Antibody Fv substitutions against histidinol-phosphate transaminase

The surface covered by the binder in the models comprised a helix, its neighbouring loops, part of a strand and the C-terminal end of a second helix. It belonged to histidinol-phosphate transaminase from unclassified Nitrosopumilales, of which the sequence here may be one domain.

Target: MALEKPKIMSDAVTTIKKERKRIIENLRKYDAFEVFGSKANFVLFDARGADSRIFTALIEQGISIRKLGKIGKHQGCLRVTVGTKEMNSKFLLAIRDLLE

Starting Fv: VH: DVQLQESGPSLVKPSQTLSLTCSVTGDSVTSTYWSWIRKFPGNRLEYMGYVHFDGDTAYNPSLKSRISITRDTSKNQYYLDLNSVTTEDTATYYCANLYYGYWGQGTLVTVSA VL: DIVLTQSPATLSVTPGNSVSLSCRASQSVYKFLHWYQQKSHESPRLLIKAASKRASGIPSRFSGSGSGTDFTLSINSVETEDFGMYFCQQDFLDPFTFGGGTKLEIK

The two are predicted to dock like this:
């Protein structure tokens, strides 16, 4: 994969993986969430019953997030796309403001 | 400023359907989520349910077989239908936006033969 | 359902004194706990959002604290217009629930 890509593409993939890990680690600080592992450019997590409140607050702040609802036993799944470092930090700050 | 106003009958007979309208000004019913709450004699508040900005609903399980919350985006209104009422449904009914904390004035609905 | 237990049920106070109202949740609601005031013949008014954030236009004598299961609404130097009912409300888990209320009355 990296051997066939320009350096710019390889740096972008590394950045996504680093930012994905940062998002996962920060979300896992909250017992309210169950955060799933991911190898994609998004993070999936179960906000349980709080999904509608979190989704609404984030959309009203202009933060892109998708409400997936019930998946198996998980009652309130949300999906956040791994964006730029600035976008991801804005998302994490909004989560902190809601939960802390 | 957001304003909510309940309208509908003040008296409903048992077994009938209670139908209320909430008229909203100052915001769109396609923004945030919009709720119905009722207050029983004795000051007990019961959350009934909401319609979300994407049209999805969530209902209190105690009312799930009897409740319907709908909206009409062209009129900027949303509605409560509560089927098969009994005297235990006598309460003051509020429409509210709990995301912002705005409430209507409330309307007393009495269920009596 | 998450049960919110408010205490005391009634609180008698002389204007100028300070009071604290308690709300306890049957399980953690984190900071998804809100406080409302309802005076006679009025609709509820949002006082505190998210445990501690004063709503717009609410006097600074109102403050909230707590997280998880134990929450407090404090009113510093109660004024005559503060008498009425106070409710806590959680929106962490469906169905959303209210506490049974605390009546604040003149001593």
């Amino acid at each position: 994969m990296a051997l066939e890509k320009p350096k710019i593409m390889s740096d972008a993939v590394t950045t996504i993986k680093k930012e994905r890990k940062r998002i996962i680690e920060n979300l896992r600080k909250y017992d309210a969430f169950e955060v799933f592992g991911s190898k994609a450019n998004f993070v999936l997590f179960d906000a349980r019953g709080a999904d509608s409140r979190i989704f609404t607050a984030l959309i009203e702040q202009g933060i892109s997030i998708r409400k997936l609802g019930k998946i198996g036993k998980h009652q309130g799944c949300l999906r956040v796309t791994v964006g730029t470092k600035e976008m991801n930090s804005k998302f994490l700050l909004a989560i902190r403001d809601l939960l802390e | 400023d957001v304003q909510l106003q309940e309208s509908g009958p003040s008296l409903v007979k048992p077994s009938q359907t209670l139908s209320l309208t909430c008229s909203v000004t100052g915001d769109s019913v396609t923004s945030t989520y919009w709720s119905w709450i009722r207050k029983f004699p004795g000051n007990r508040l019961e959350y009934m349910g909401y319609v979300h900005f994407d049209g999805d609903t969530a209902y209190n399980p105690s009312l799930k077989s009897r409740i319907s919350i709908t909206r009409d985006t062209s009129k900027n209104q949303y509605y409560l239908d509560l089927n098969s009422v009994t005297t235990e449904d006598t309460a003051t009914y509020y429409c509210a936006n709990l995301y912002y904390g705005y409430w209507g004035q409330g309307t007393l609905v009495t269920v009596s033969a | 359902d998450i049960v919110l237990t408010q205490s005391p049920a009634t609180l008698s106070v002389t204007p100028g004194n300070s009071v604290s109202l308690s709300c306890r949740a049957s399980q953690s609601v984190y900071k998804f706990l809100h406080w409302y005031q309802q005076k006679s013949h009025e609709s509820p008014r949002l006082l505190i959002k998210a445990a501690s954030k004063r709503a717009s236009g609410i006097p600074s004598r109102f403050s909230g604290s707590g997280s998880g299961t134990d929450f407090t609404l404090s009113i510093n130097s109660v004024e005559t217009e503060d008498f009425g009912m106070y409710f806590c409300q959680q929106d962490f888990l469906d169905p959303f629930t209210f506490g049974g209320g605390t009546k604040l009355e003149i001593k």

Every structure and every change in binding was predicted by computation, and none was measured. Numbering ran sequentially along each chain, and residues marked heavy or light belong to the antibody. The starting Fv, which served as the first working design, could not be placed reliably on the target.

1. Heavy Y100K sent computed binding down. This CDR-H3 substitution exchanged an aromatic ring for a flexible, positively charged side chain. Neither version settled into a trustworthy pose, so no contacts could explain the decline. The starting Fv was kept.

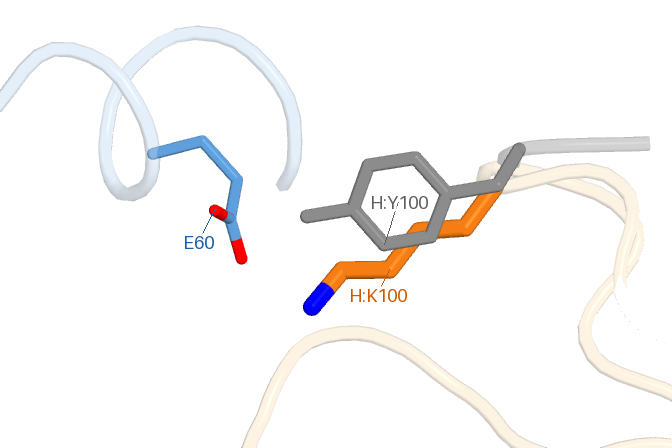
Heavy Y100K is shown with target Glu60, the old side chain in gray, the new one in orange and the target in blue. Throughout, dashed lines are the polar contacts of just the one model drawn; some don't hold up in repeat predictions, and the text doesn't count them.

2. With light K49Y, computed binding went up sharply. The antibody now took a defined pose, although the new framework tyrosine made no consistent contact with the target. The benefit may therefore have come from removing the lysine's positive charge, or from better support for the nearby loops. This candidate became the working design.

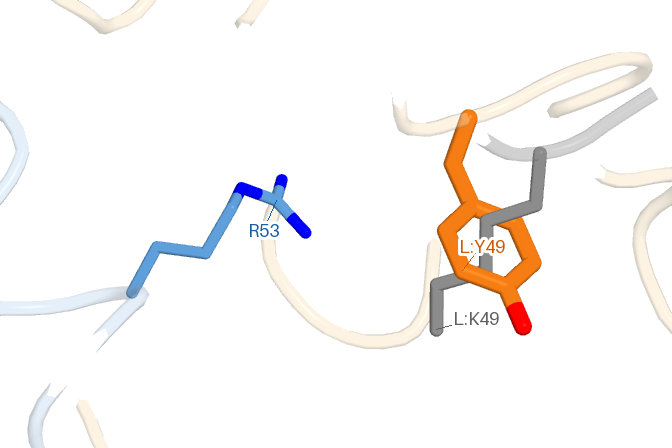
Light K49Y is shown with target Arg53.

3. Light L93Y lowered computed binding. In CDR-L3, the leucine had rested against target Arg48, whereas the tyrosine lay on target Gly49 and Ala50, and the pose shifted. Heavy His52 gained a hydrogen bond to target Thr56 and heavy Asp56 a salt bridge to target Lys67, but heavy Thr32 and Tyr33 came off target Thr56 and Arg53, respectively. The rearrangement apparently cost more than it returned in this background, and the leucine stayed.

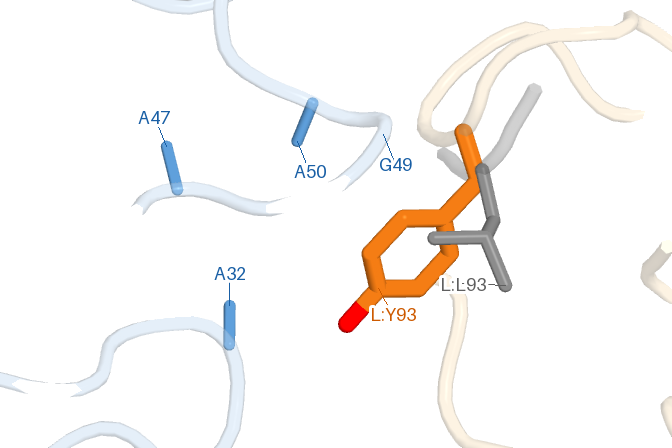
Light L93Y is shown with target Ala32, Ala47, Gly49 and Ala50, the old binder overlaid on the new pose.

4. Computed binding fell with heavy Y50N/light Y30M. In CDR-H2, heavy Tyr50 had hydrogen-bonded to target Ser52, while the shorter asparagine found no lasting partner. In CDR-L1, methionine still touched target Ala32 but lost the tyrosine's hydrogen bond to that residue's backbone, along with the packing against target Asp31. Either substitution could have been responsible, and neither was kept.

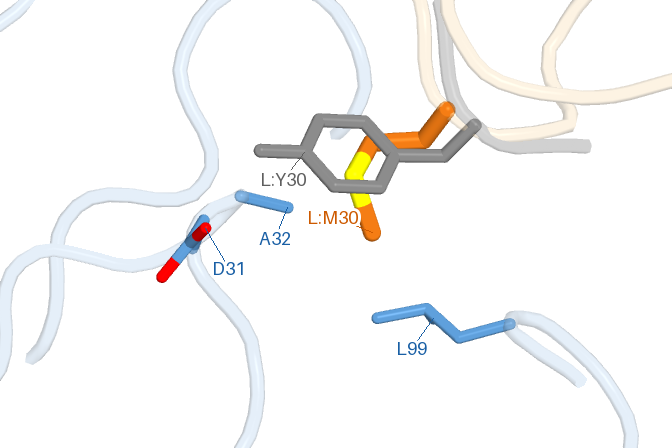
Light Y30M is shown with target Asp31, Ala32 and Leu99.

5. Light F92W brought a large drop in computed binding. The CDR-L3 phenylalanine had contacted target Ala32 and Arg48, with its main chain hydrogen-bonded to the main chain of target Gly49 and Ala50. Tryptophan reached a hydrophobic patch of target Ala32, Ala50, Ile54 and Leu99, but those hydrogen bonds disappeared, as did two from the heavy chain to target Ser52 and Arg53. The larger ring probably displaced the loop, and the working design retained phenylalanine.

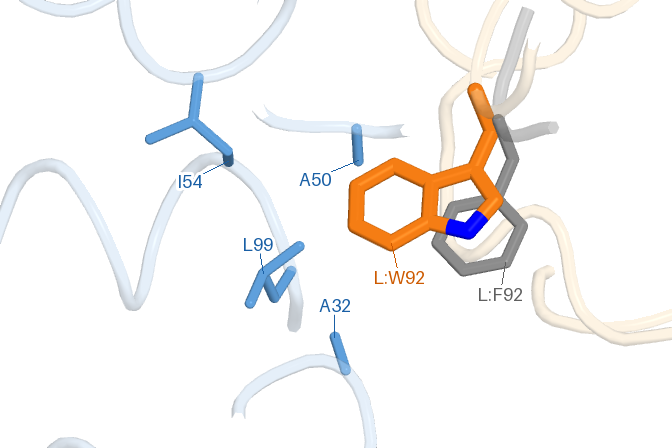
Light F92W is shown with target Ala32, Ala50, Ile54 and Leu99, the old binder overlaid on the new pose.

6. Heavy Y100R left computed binding about level. The tyrosine had both leaned on target Glu60 and hydrogen-bonded to it, and arginine replaced these contacts with a salt bridge. Elsewhere, light Leu93 parted from target Arg48. The charge pair seemed to repay roughly what was lost, so the working design did not change.

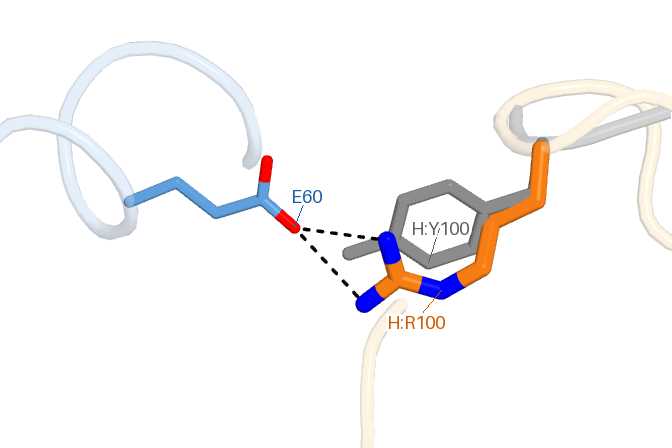
Heavy Y100R is shown with target Glu60.

7. Computed binding went down steeply with light F32W. This CDR-L1 phenylalanine had sat among target Ala50, Arg53, Ile54 and Leu99, and with tryptophan the antibody could no longer be positioned with confidence. A site enclosed by those residues plausibly had no room for a second ring. The candidate was set aside.

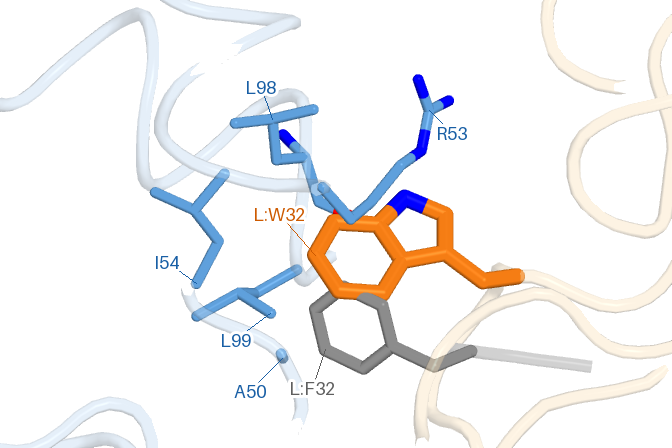
Light F32W is shown with target Ala50, Arg53, Ile54, Leu98 and Leu99.

8. Heavy T32Y reduced computed binding and was not carried forward. Threonine and tyrosine at this CDR-H1 position both met target Thr56, so the extra bulk brought no new partner. Neighbouring heavy Tyr33 meanwhile lost its contact with target Arg53, suggesting that the added ring disturbed the way the loop sat on the helix.

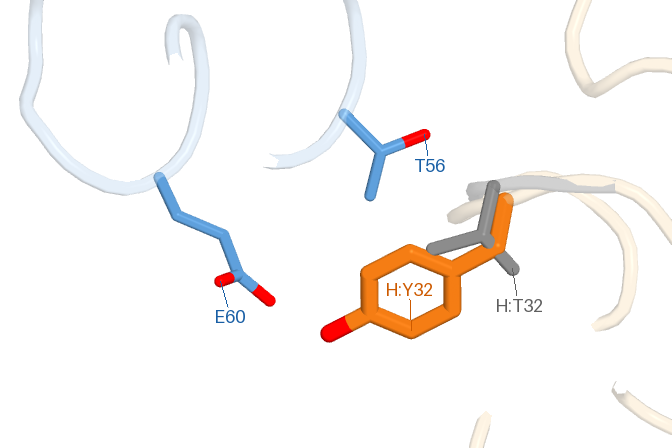
Heavy T32Y is shown with target Thr56 and Glu60.

9. Heavy F53M/Y100R together with light L93Y raised computed binding. In CDR-H2, phenylalanine had touched only target Phe55, while the flexible methionine spread across target Phe55, Thr56 and Ile59. Heavy Arg100 again formed a salt bridge with target Glu60, and light position 93 again moved from target Arg48 to Gly49 and Ala50. Nearby, heavy Thr32 gained contact with target Glu60, while heavy Leu98 lost a backbone hydrogen bond to target Arg53. The methionine's wider reach may have helped, but it was never tried alone, and the substitutions may have depended on one another. All three entered the working design.

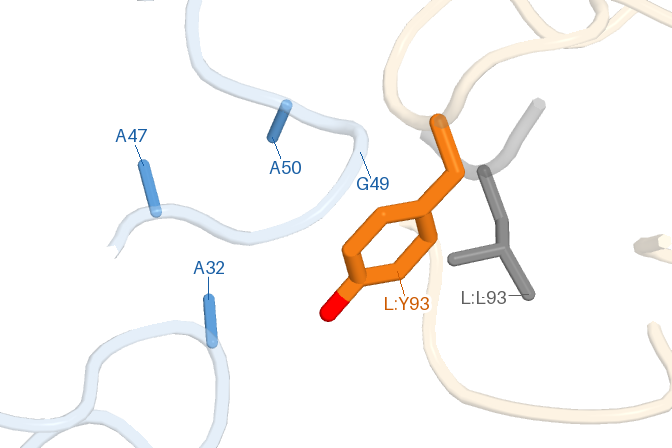
Light L93Y is shown beside target Ala32, Ala47, Gly49 and Ala50, with the old binder superposed on the new pose.

10. Computed binding went up with heavy Y33F/light F96W. Without its hydroxyl, the CDR-H1 ring kept its contacts with target Arg53 and Thr56 and added target Ser52. In CDR-L3, light Phe96 had lacked a stable partner, and tryptophan only grazed target Arg53. Light Asp91 also came to rest against that arginine, although heavy Met53 left target Phe55. A closer fit around the arginine was a plausible cause, but the two contributions could not be separated. Both substitutions were carried forward.

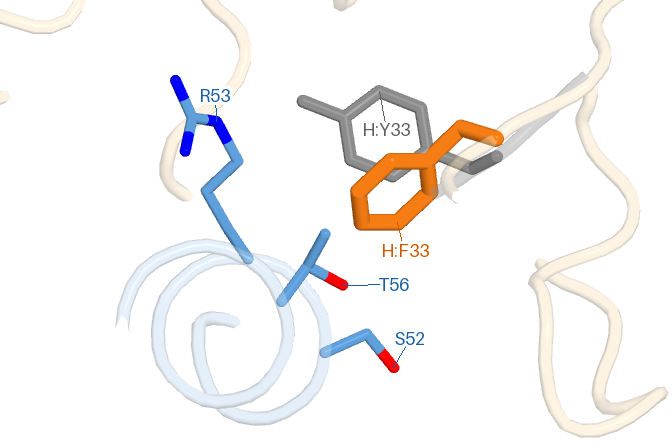
Heavy Y33F is shown with target Ser52, Arg53 and Thr56.

11. Heavy R100Y with light Y49K/Y93L restored three starting residues, and computed binding went down. At heavy position 100, the salt bridge to target Glu60 became a hydrogen bond, and light Leu93 held target Gly49 but not Ala50. Light Lys49 placed a positive charge near target Arg53, where tyrosine had made no regular contact. That repulsion offered a likely reason for the gain in candidate 2, although its share of this decline was unknown. The working design stood.

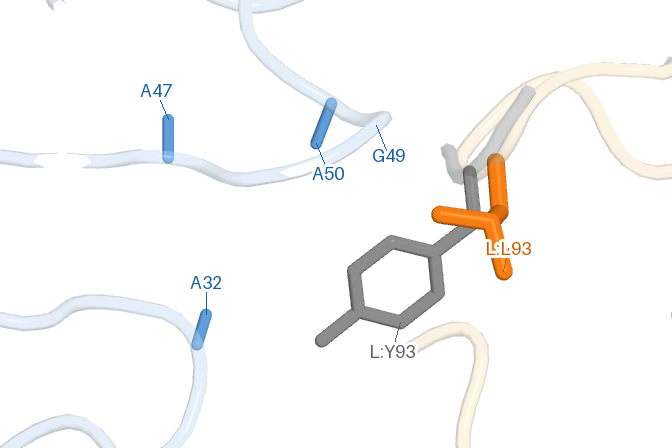
Light Y93L is shown with target Ala32, Ala47, Gly49 and Ala50.

12. Light Y93L alone lowered computed binding. Both side chains lay against target Gly49 and Ala50, so the direct contacts did not explain the result. Elsewhere, light Tyr30 lost its hydrogen bond to the backbone of target Asp31, light Phe92 left target Ile54, and light Lys31 moved from target Leu98 to Glu100. Tyrosine, perhaps by steadying these neighbours, was preferred here and was kept. The opposite preference in candidate 3 indicated that its value depended on the surrounding sequence.

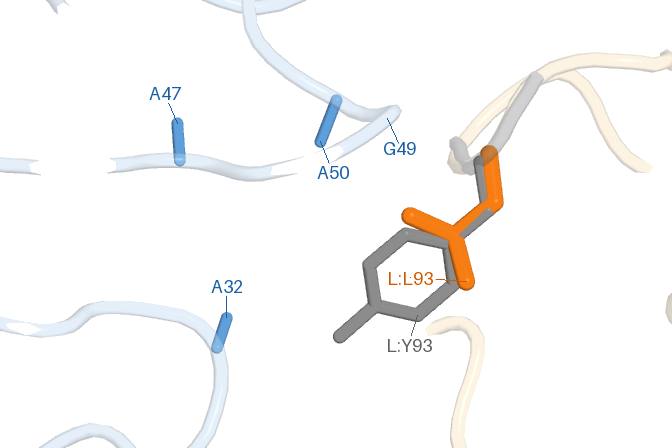
Light Y93L is drawn among target Ala32, Ala47, Gly49 and Ala50.

13. With light Y30S, computed binding declined. The tyrosine had hydrogen-bonded to the backbone of target Asp31 and Ala32 while covering target Ala32 and Leu99. Serine bonded to the backbone of target Leu99 instead, but was probably too small to span the gap between the loop and the terminal helix. The working design kept tyrosine.

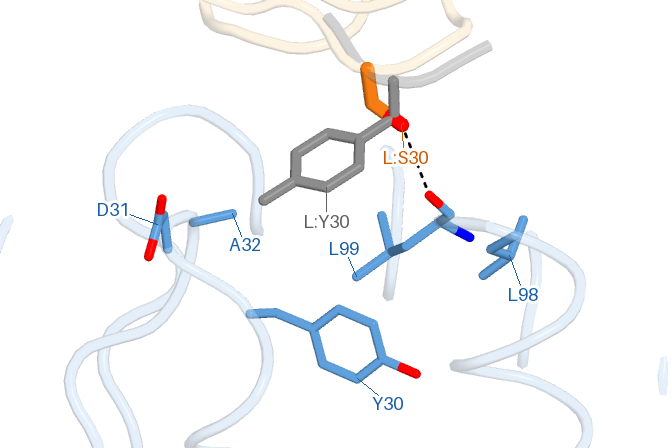
Light Y30S is shown with the target's own Tyr30, Asp31, Ala32, Leu98 and Leu99.

14. Heavy Y50R drove computed binding far down. Both tyrosine and arginine merely brushed target Ser52, and the visible losses lay in CDR-H1, where heavy Phe33 came away from target Ser52 and Arg53 and heavy Thr32 from target Thr56. The long, charged side chain may have pushed that loop out of position. The substitution was discarded.

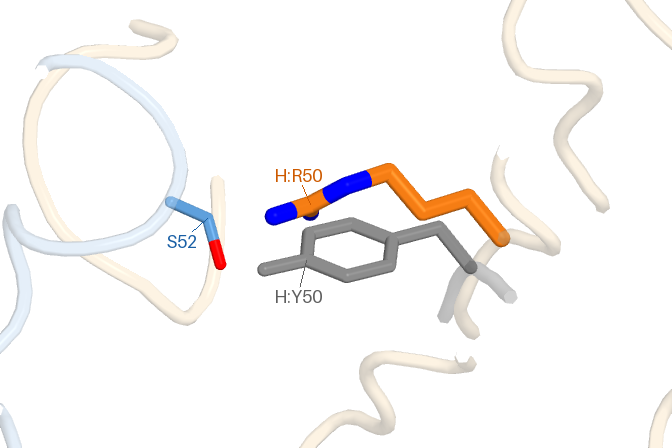
Heavy Y50R is shown with target Ser52.

15. Computed binding fell sharply with heavy H52T/light F32V. The CDR-H2 histidine had contacted target Ser52 and Phe55 and hydrogen-bonded to target Thr56 and Lys67, of which threonine retained only the Phe55 contact. Light Val32 still reached target Arg53 and Leu98, as phenylalanine had. Heavy Thr32 and Phe33 shifted toward target Glu60, giving up contacts earlier along the helix. The missing histidine bonds looked the likelier cause, but neither substitution was tested separately. The working design was unchanged.

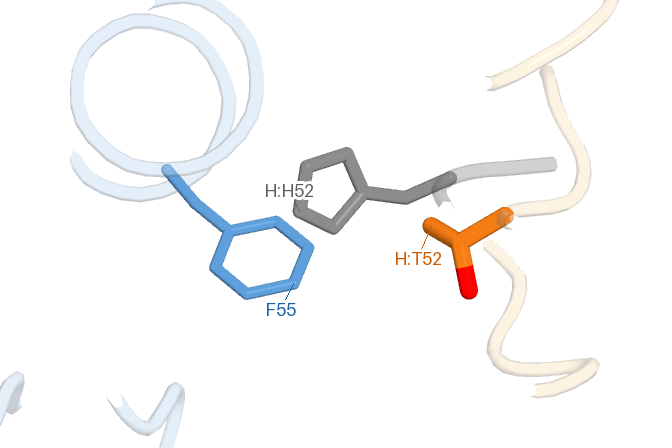
Heavy H52T is shown with target Phe55, the old binder overlaid on the new pose.

The best design overall was candidate 10, carrying heavy Y33F/F53M/Y100R and light K49Y/L93Y/F96W. Its computed binding was far above that of the starting Fv, and its interface was predicted with confidence.

Final Fv: VH: DVQLQESGPSLVKPSQTLSLTCSVTGDSVTSTFWSWIRKFPGNRLEYMGYVHMDGDTAYNPSLKSRISITRDTSKNQYYLDLNSVTTEDTATYYCANLYRGYWGQGTLVTVSA VL: DIVLTQSPATLSVTPGNSVSLSCRASQSVYKFLHWYQQKSHESPRLLIYAASKRASGIPSRFSGSGSGTDFTLSINSVETEDFGMYFCQQDFYDPWTFGGGTKLEIK

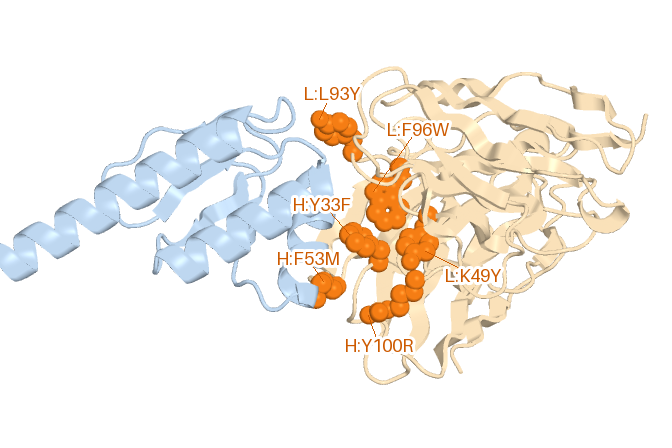
The whole final complex is shown with the target in pale blue, the binder in pale orange and the side chains that differ from the start as orange spheres.

The predictions favored a binder that met the target's charges with opposite ones. Light Asp91 paired with target Arg53, heavy Asp54 and Asp56 with target Lys67, and heavy Arg100 with target Glu60, although tyrosine did about as well there when compared directly. The clearest single gain came from neutral tyrosine in place of lysine at light position 49, near target Arg53.

Along the target helix, the favored interface rested on the rings of heavy Phe33 and Tyr99 and the hydrogen-bonding heavy His52, with small heavy Thr32 and flexible heavy Met53 against target Thr56. Toward the loops and terminal helix, it used tyrosine at light position 30 for both packing and hydrogen bonds, and phenylalanine at light positions 32 and 92 for the largely hydrophobic surface. Tyrosine at light position 93 was favored only alongside the other later substitutions.

The predictions argued against tryptophan at light positions 32 and 92, tyrosine at heavy position 32, arginine at heavy position 50 and serine at light position 30. Less certainly, they also argued against shortening heavy His52. Where a phenylalanine already lay closely against the target, a larger ring lowered computed binding, even when it reached more hydrophobic residues.